A nanobody against a TIGR02444 family protein

The surface covered by this nanobody was a largely helical patch on a TIGR02444 family protein from Kordiimonas sediminis. Two stretches of the target formed it, with charged and polar side chains surrounding a more hydrophobic center. The structures and effects described here all came from computation, and none rests on a binding measurement.

Target sequence: MKDAFLDAQDRFGMDINLALLFLYLDQHNKHLTGDTIKELYSLSHHWQSVHLAPLRQRRRSAQGTADYDDLKAQELRLEKQEQKALVAACKPCDGSGRLAAEYLKSLALPQTLQAKLLKLKSQD

Starting nanobody: QVQLVESGGGLVRTGGSLRLSCAASGSISEFAAFKWYRQAPGLQREWIATILSGGDPVYASSVEGRFTGSRENEETVYLYLNNLEPEDTAVYYCEVVDYDTGESYWGQGTQVTVSS

Folding the sequences together gives this model.
Amino acid sequence: MKDAFLDAQDRFGMDINLALLFLYLDQHNKHLTGDTIKELYSLSHHWQSVHLAPLRQRRRSAQGTADYDDLKAQELRLEKQEQKALVAACKPCDGSGRLAAEYLKSLALPQTLQAKLLKLKSQD
Amino acid sequence: QVQLVESGGGLVRTGGSLRLSCAASGSISEFAAFKWYRQAPGLQREWIATILSGGDPVYASSVEGRFTGSRENEETVYLYLNNLEPEDTAVYYCEVVDYDTGESYWGQGTQVTVSS
């Protein structure tokens, strides 16, 4: 199951933070307005394209060098900051939703990978 | 500690334009986002725009195409309100979110009144 998240991230551009947030909301019978979803998608895209993707490329190229551990630490800090940004923008309301399913569908993941991810329980 | 001051509100006729500004004082994260909200009397506060450090702003559907956000610098953002209608009458608020702690800081708001 952990490998399924990494596979979705690395091969299909899934933002693990956003996917986990949506799984949590779906499992707790929370839904989001269209505007909130729009903001979350925009924050996710911004963090992934502007900050994380370039840094991950640098980290992978630095494997086996003195720079690797520092780049990995920078990547973790950015992921934590993104998590704070997503949570701060999240304005949930009561109601059933399919937030995670719609997100995974939007990424065109293979259906077997989508099914694996949707079976997972959210963390607290 | 961050303090925010909104300004630029006022009375304008339908079809008019205004520029709102939000200025932060204190220490803010370079990744902090400025957000704009509005609250009409008797309604819940409505998110209308998020202005990121870098990248394009994102807008609520109700204002997209009419409102434009921009960032002057790390401490000041603007919101340009165009083609205003009476339904845009509200107190407009600025928020900064500290992405290290997840805490929010709010201004006191600036009144926009659109007359027919």

Residues are numbered sequentially along each chain, without an antibody numbering scheme. At the start, the binder's CDR2 and nearby framework lay along the target's D35, K38, E39, S42 and H46. CDR1 and CDR3 covered the target's W47, H51, L78, Q81, A85 and A88. Each round made one mutation in the running best, initially the starting nanobody, and was compared with it.

Round 1. T50R replaced a CDR2 threonine that hydrogen-bonded to the target's E39 and rested against it. Predicted affinity fell sharply, and no reliable binding pose emerged. Arginine might seem a natural partner for glutamate, but it was probably too long for this space.

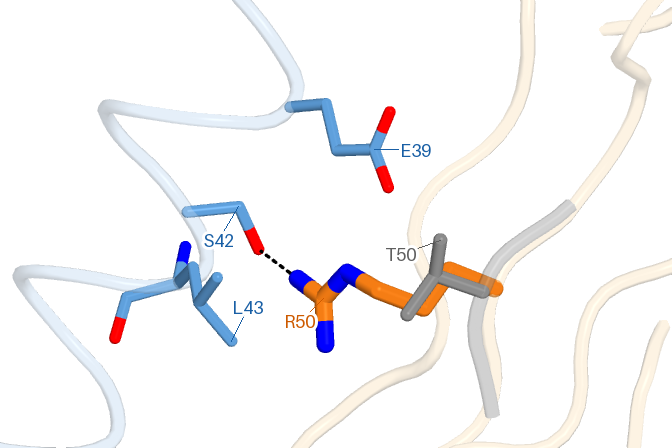
T50R near the target's E39, S42 and L43, with the old side chain gray, the new one orange and target residues blue. In every panel, a dashed line is a polar contact in that particular model; the text goes by what most predictions agree on, which may be fewer bonds.

Round 2. In CDR3, D100N changed an aspartate that hydrogen-bonded to the target's Q81. The variant scored below the running best. Asparagine kept the bond, although the binder's T50 lost its packing against the target's E39. The negative charge may have mattered, with the target's R77 and K84 in the neighborhood.

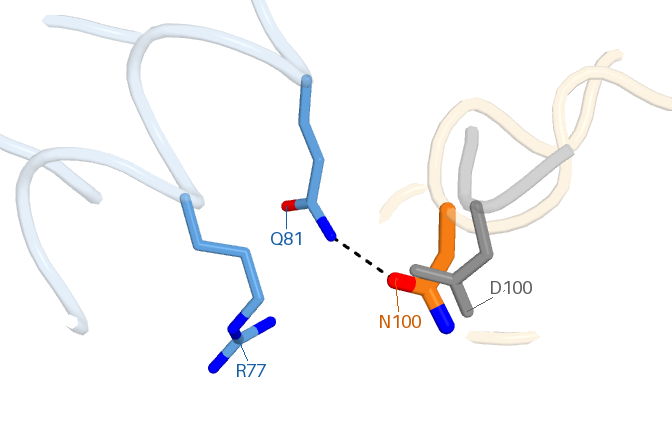
D100N with the target's R77 and Q81.

Round 3. G55L added a side chain to a CDR2 glycine that only grazed the target's H46. This was predicted to be severely damaging, and the complex could not be modelled with confidence. Leucine may have crowded the target or strained a turn that needed glycine's flexibility.

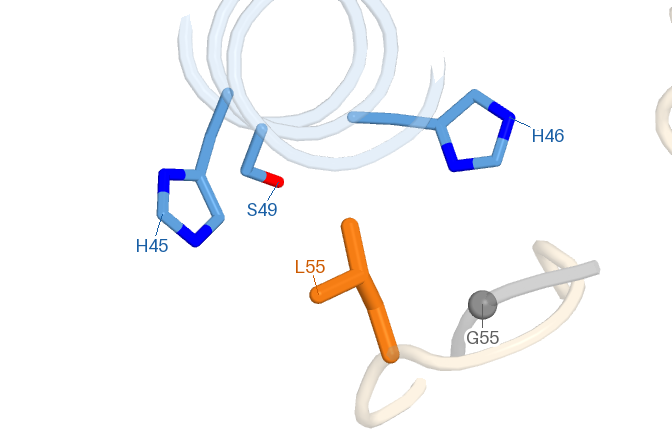
G55L beside the target's H45, H46 and S49.

Round 4. V97Y enlarged a CDR3 valine that sat against the target's A88. The design ranked lower. Tyrosine kept that contact and added a hydrogen bond to the backbone of the target's K84, so the contacts alone did not explain the loss. The ring may have been harder to accommodate.

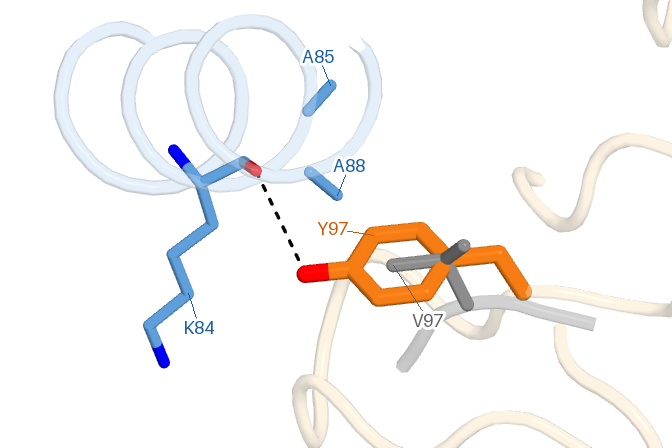
V97Y with the target's K84, A85 and A88.

Round 5. D100S shortened the aspartate bonded to the target's Q81, and predicted affinity fell. Serine only brushed the target's Q81 and K84. Elsewhere, the binder's L52 gained packing on the target's L43, while its T50 lost packing on E39. As with asparagine, the missing charge was a plausible cause.

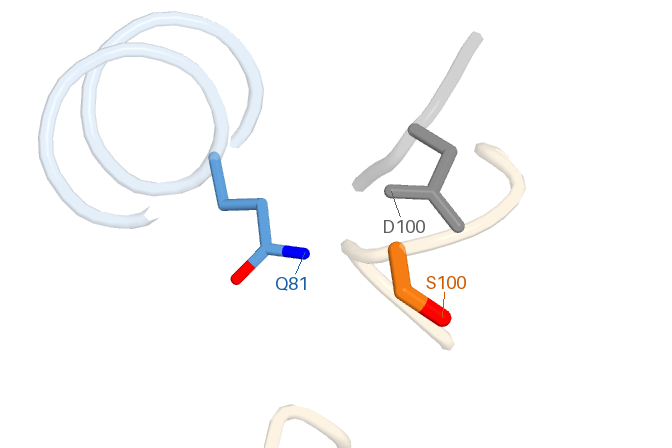
D100S and the target's Q81.

Round 6. L52T altered a CDR2 leucine that lay against the target's H46. The variant scored far below the running best and had no dependable pose. Shorter, more polar threonine presumably could not cover the histidine ring as leucine had.

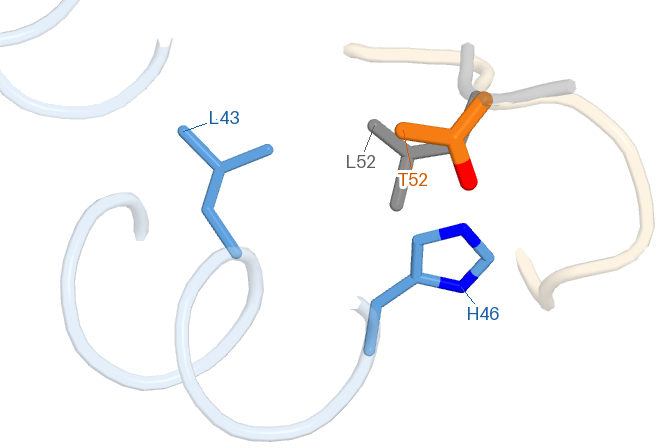
L52T near the target's L43 and H46.

Round 7. T101V swapped hydroxyl for methyl on a CDR3 residue that just reached the target's K84. The mutation was predicted to be damaging. Valine made no lasting target contact, though the binder's L52 picked up the target's L43. Extra hydrophobicity probably offered little without a surface to bury it against.

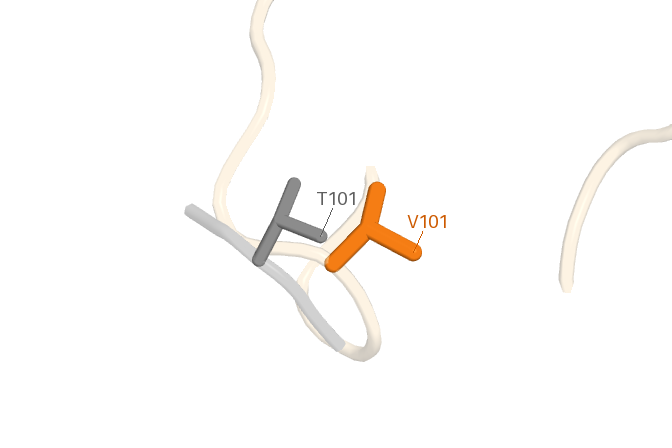
T101V on the binder.

Round 8. S29D placed an acid in CDR1, where serine had no steady contact with the target. Predicted affinity rose, and this variant became the running best. Aspartate made only glancing contact with the target's Q81, too little to account clearly for the gain.

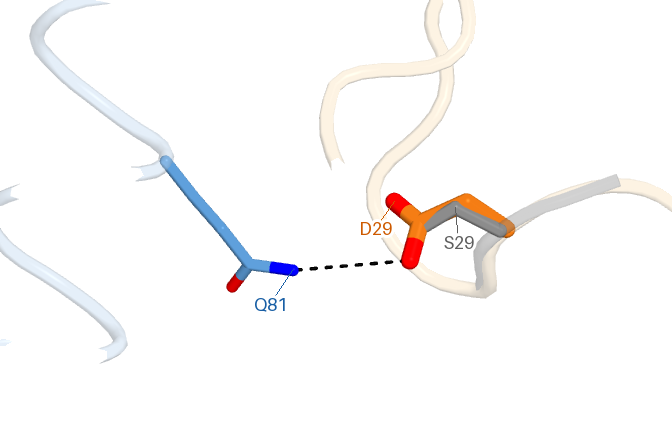
S29D beside the target's Q81.

Round 9. G102A added a methyl group to a CDR3 glycine that skimmed the target's K84. It ranked lower than the running best. The light contact was unchanged, which suggested a cost in loop conformation.

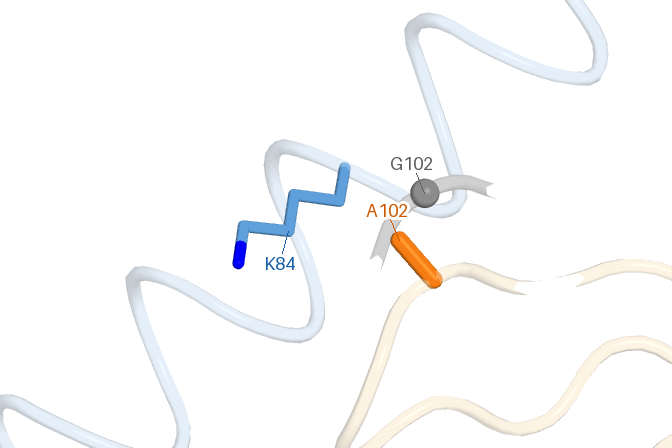
G102A and the target's K84.

Round 10. D100Y replaced the aspartate, which by now hydrogen-bonded to the target's Q81 through its side chain and to K84 through its backbone. The design scored below the running best, and only the backbone bond survived. Three different neutral residues had now lost to aspartate, consistent with a preference for negative charge.

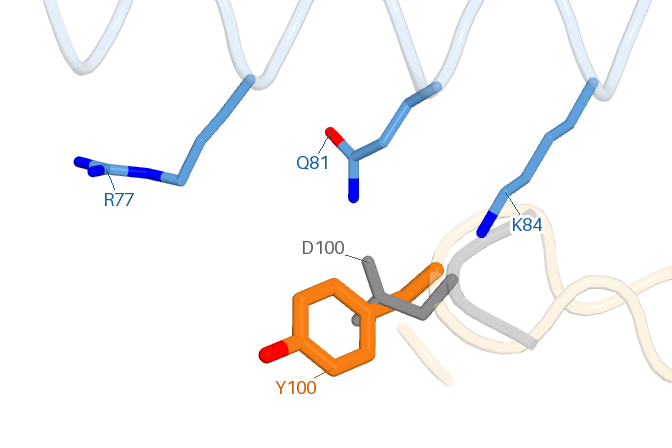
D100Y among the target's R77, Q81 and K84.

Round 11. D29G removed the CDR1 side chain that lightly touched the target's Q81. The mutation was predicted to be tolerated, with essentially no change, and the running best kept D29. Glycine had no persistent target contact, and the binder's S53 lost a backbone hydrogen bond to the target's H46. The tie suggested that charge alone could not explain aspartate's advantage over serine.

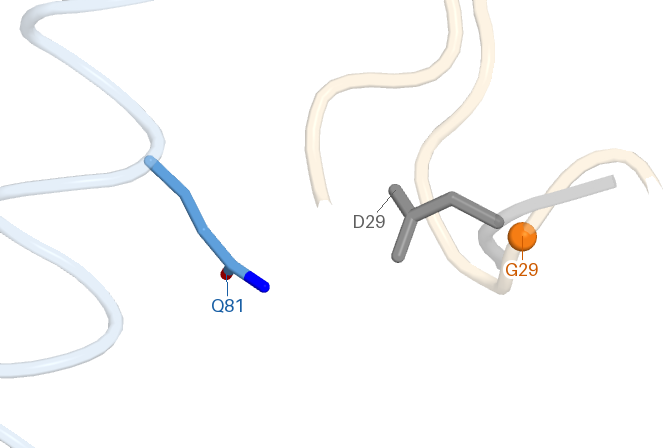
D29G with the target's Q81.

Round 12. T50E put an acid in place of the threonine that bonded to and packed against the target's E39. Predicted affinity fell steeply, with no credible pose. Repulsion between the glutamates was plausible, but arginine had fared badly too, so the shared problem was probably a long, charged side chain in a tight site.

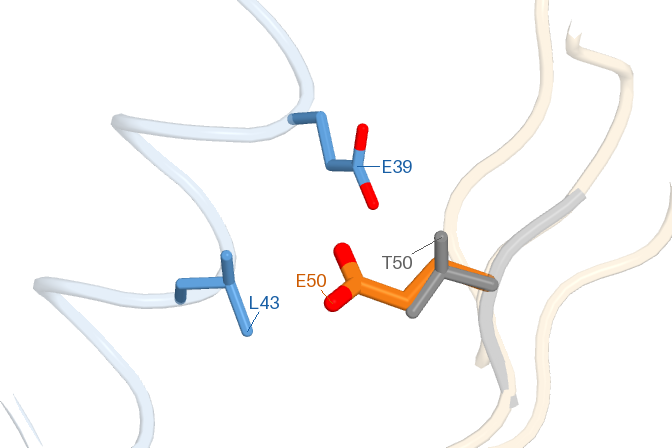
T50E near the target's E39 and L43.

Round 13. Y99K exchanged a CDR3 tyrosine that rested on the target's W47 and A85. The variant ranked far lower and could not be placed reliably on the target. Lysine likely brought a charge into a hydrophobic patch, with the target's basic R77 and K84 close by.

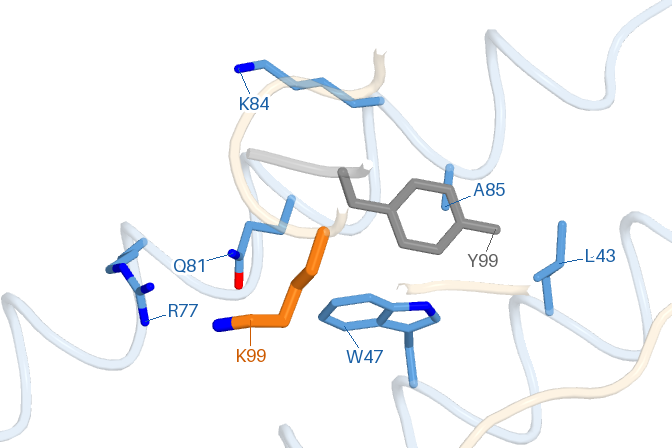
Y99K with the target's W47, R77, K84 and A85.

Round 14. F31I changed a CDR1 phenylalanine that contacted the target's W47, H51, L78 and Q81. This was predicted to be advantageous and was carried forward alongside S29D. Isoleucine gave up L78 but kept the others, and the binder's Y99 gained packing against the target's Q81. The smaller hydrophobic side chain may have let the two loops settle more snugly.

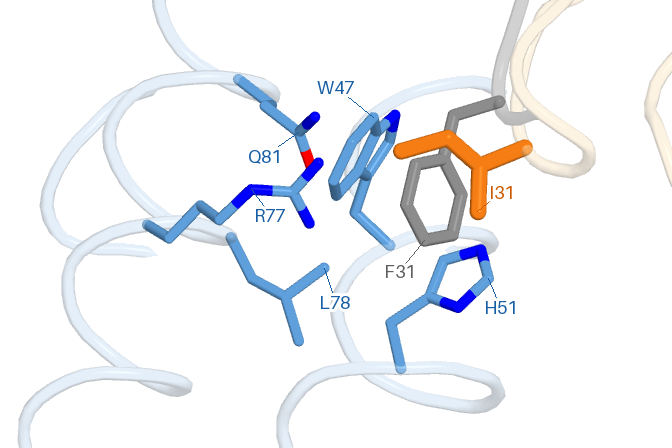
F31I among the target's W47, H51, L78 and Q81.

Round 15. D29N neutralized the CDR1 aspartate, which now hydrogen-bonded to the target's Q81. Predicted affinity fell. Asparagine held no steady contact, and the binder's I31 lost its packing on the target's H51. Those losses may explain the result, although glycine had been tolerated here before F31I was introduced.

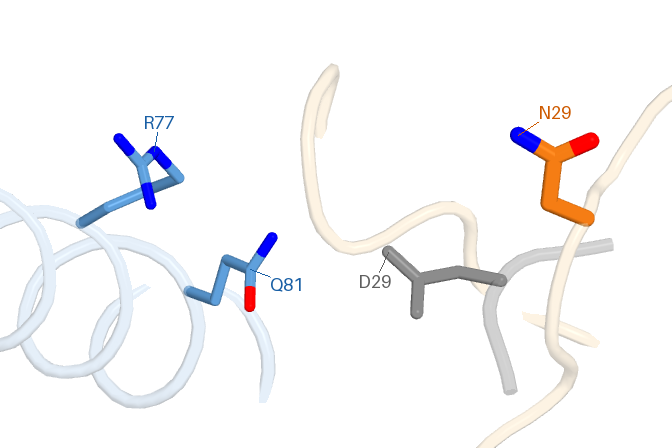
D29N near the target's R77 and Q81.

Round 16. D56L replaced a CDR2 aspartate that had no stable contact with the target. The mutation was predicted to be highly damaging, leaving the pose uncertain. Target contacts offered no explanation, but aspartate may have helped shape the CDR2 turn.

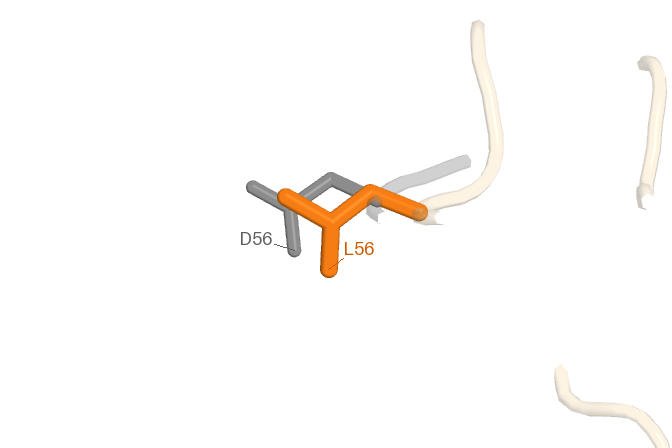
D56L on the binder.

Round 17. Y99L substituted leucine for the tyrosine that now lay against the target's W47, Q81 and A85. It scored above the running best and took its place. Leucine kept all of that packing, even as the binder's D100 lost its hydrogen bond to the target's Q81. Taken with the lysine result, this suggested that the site wanted nonpolar packing and did not require a ring.

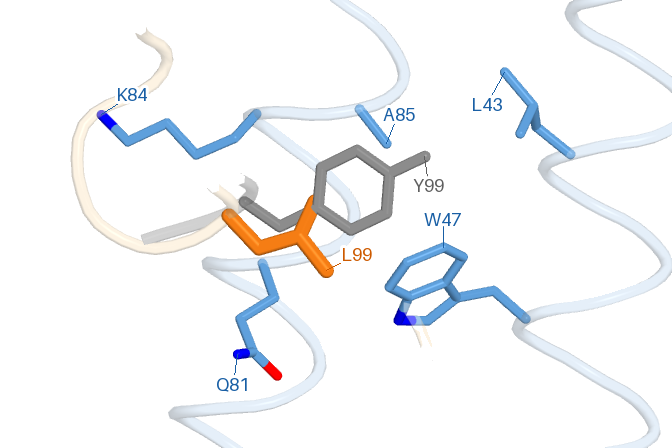
Y99L with the target's W47, Q81 and A85.

Round 18. L52F enlarged the leucine resting on the target's H46. The design ranked far lower, and no trustworthy pose was found. Since threonine had also done poorly, the position probably needed leucine's particular size and shape as well as its hydrophobicity.

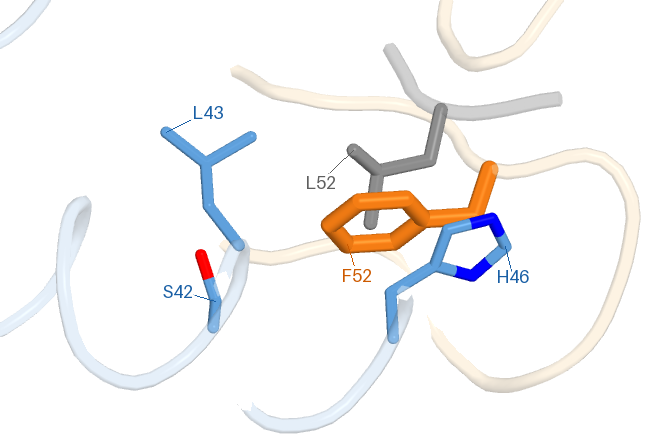
L52F beside the target's S42, L43 and H46.

The best design overall came from round 17 and carried S29D, F31I and Y99L. It ranked far above the starting nanobody, and its interface was predicted with confidence.

Final nanobody: QVQLVESGGGLVRTGGSLRLSCAASGSIDEIAAFKWYRQAPGLQREWIATILSGGDPVYASSVEGRFTGSRENEETVYLYLNNLEPEDTAVYYCEVVDLDTGESYWGQGTQVTVSS

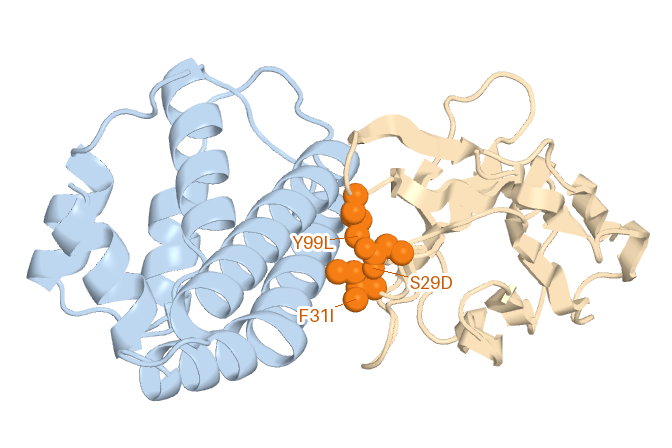
The whole final complex, with the target pale blue, the binder pale orange and the side chains changed from the start as orange spheres.

On the hydrophobic center of this target, the predictions favored medium-sized aliphatic side chains. In the final model, the binder's I31 packed on the target's W47 and H51, its L99 on W47, Q81 and A85, and its V97 on A88. Each ranked above the aromatic residue tested at its position. Nearby, the predictions favored acids at binder positions 29 and 100. D29 ended with a salt bridge to the target's R77 and a hydrogen bond to Q81, though glycine had matched it in an earlier background.

Along the other stretch, the predictions favored leaving CDR2 intact, with small, polar T50 at the target's E39 and L52 against H46. Untested positions completed the interface. The binder's K35 and E64 formed salt bridges with the target's E39 and K38, respectively, while its W47, V58, Y59 and S61 lay along the target's D35 to S42. The binder's S53 and Y37 hydrogen-bonded to the target's H46 and K91, respectively.

The predictions argued most strongly against long charged residues at binder position 50, lysine at 99, a smaller polar or larger aromatic residue at 52, and leucine in place of G55 or D56. Even positions that made little or no contact with the target could be costly to change.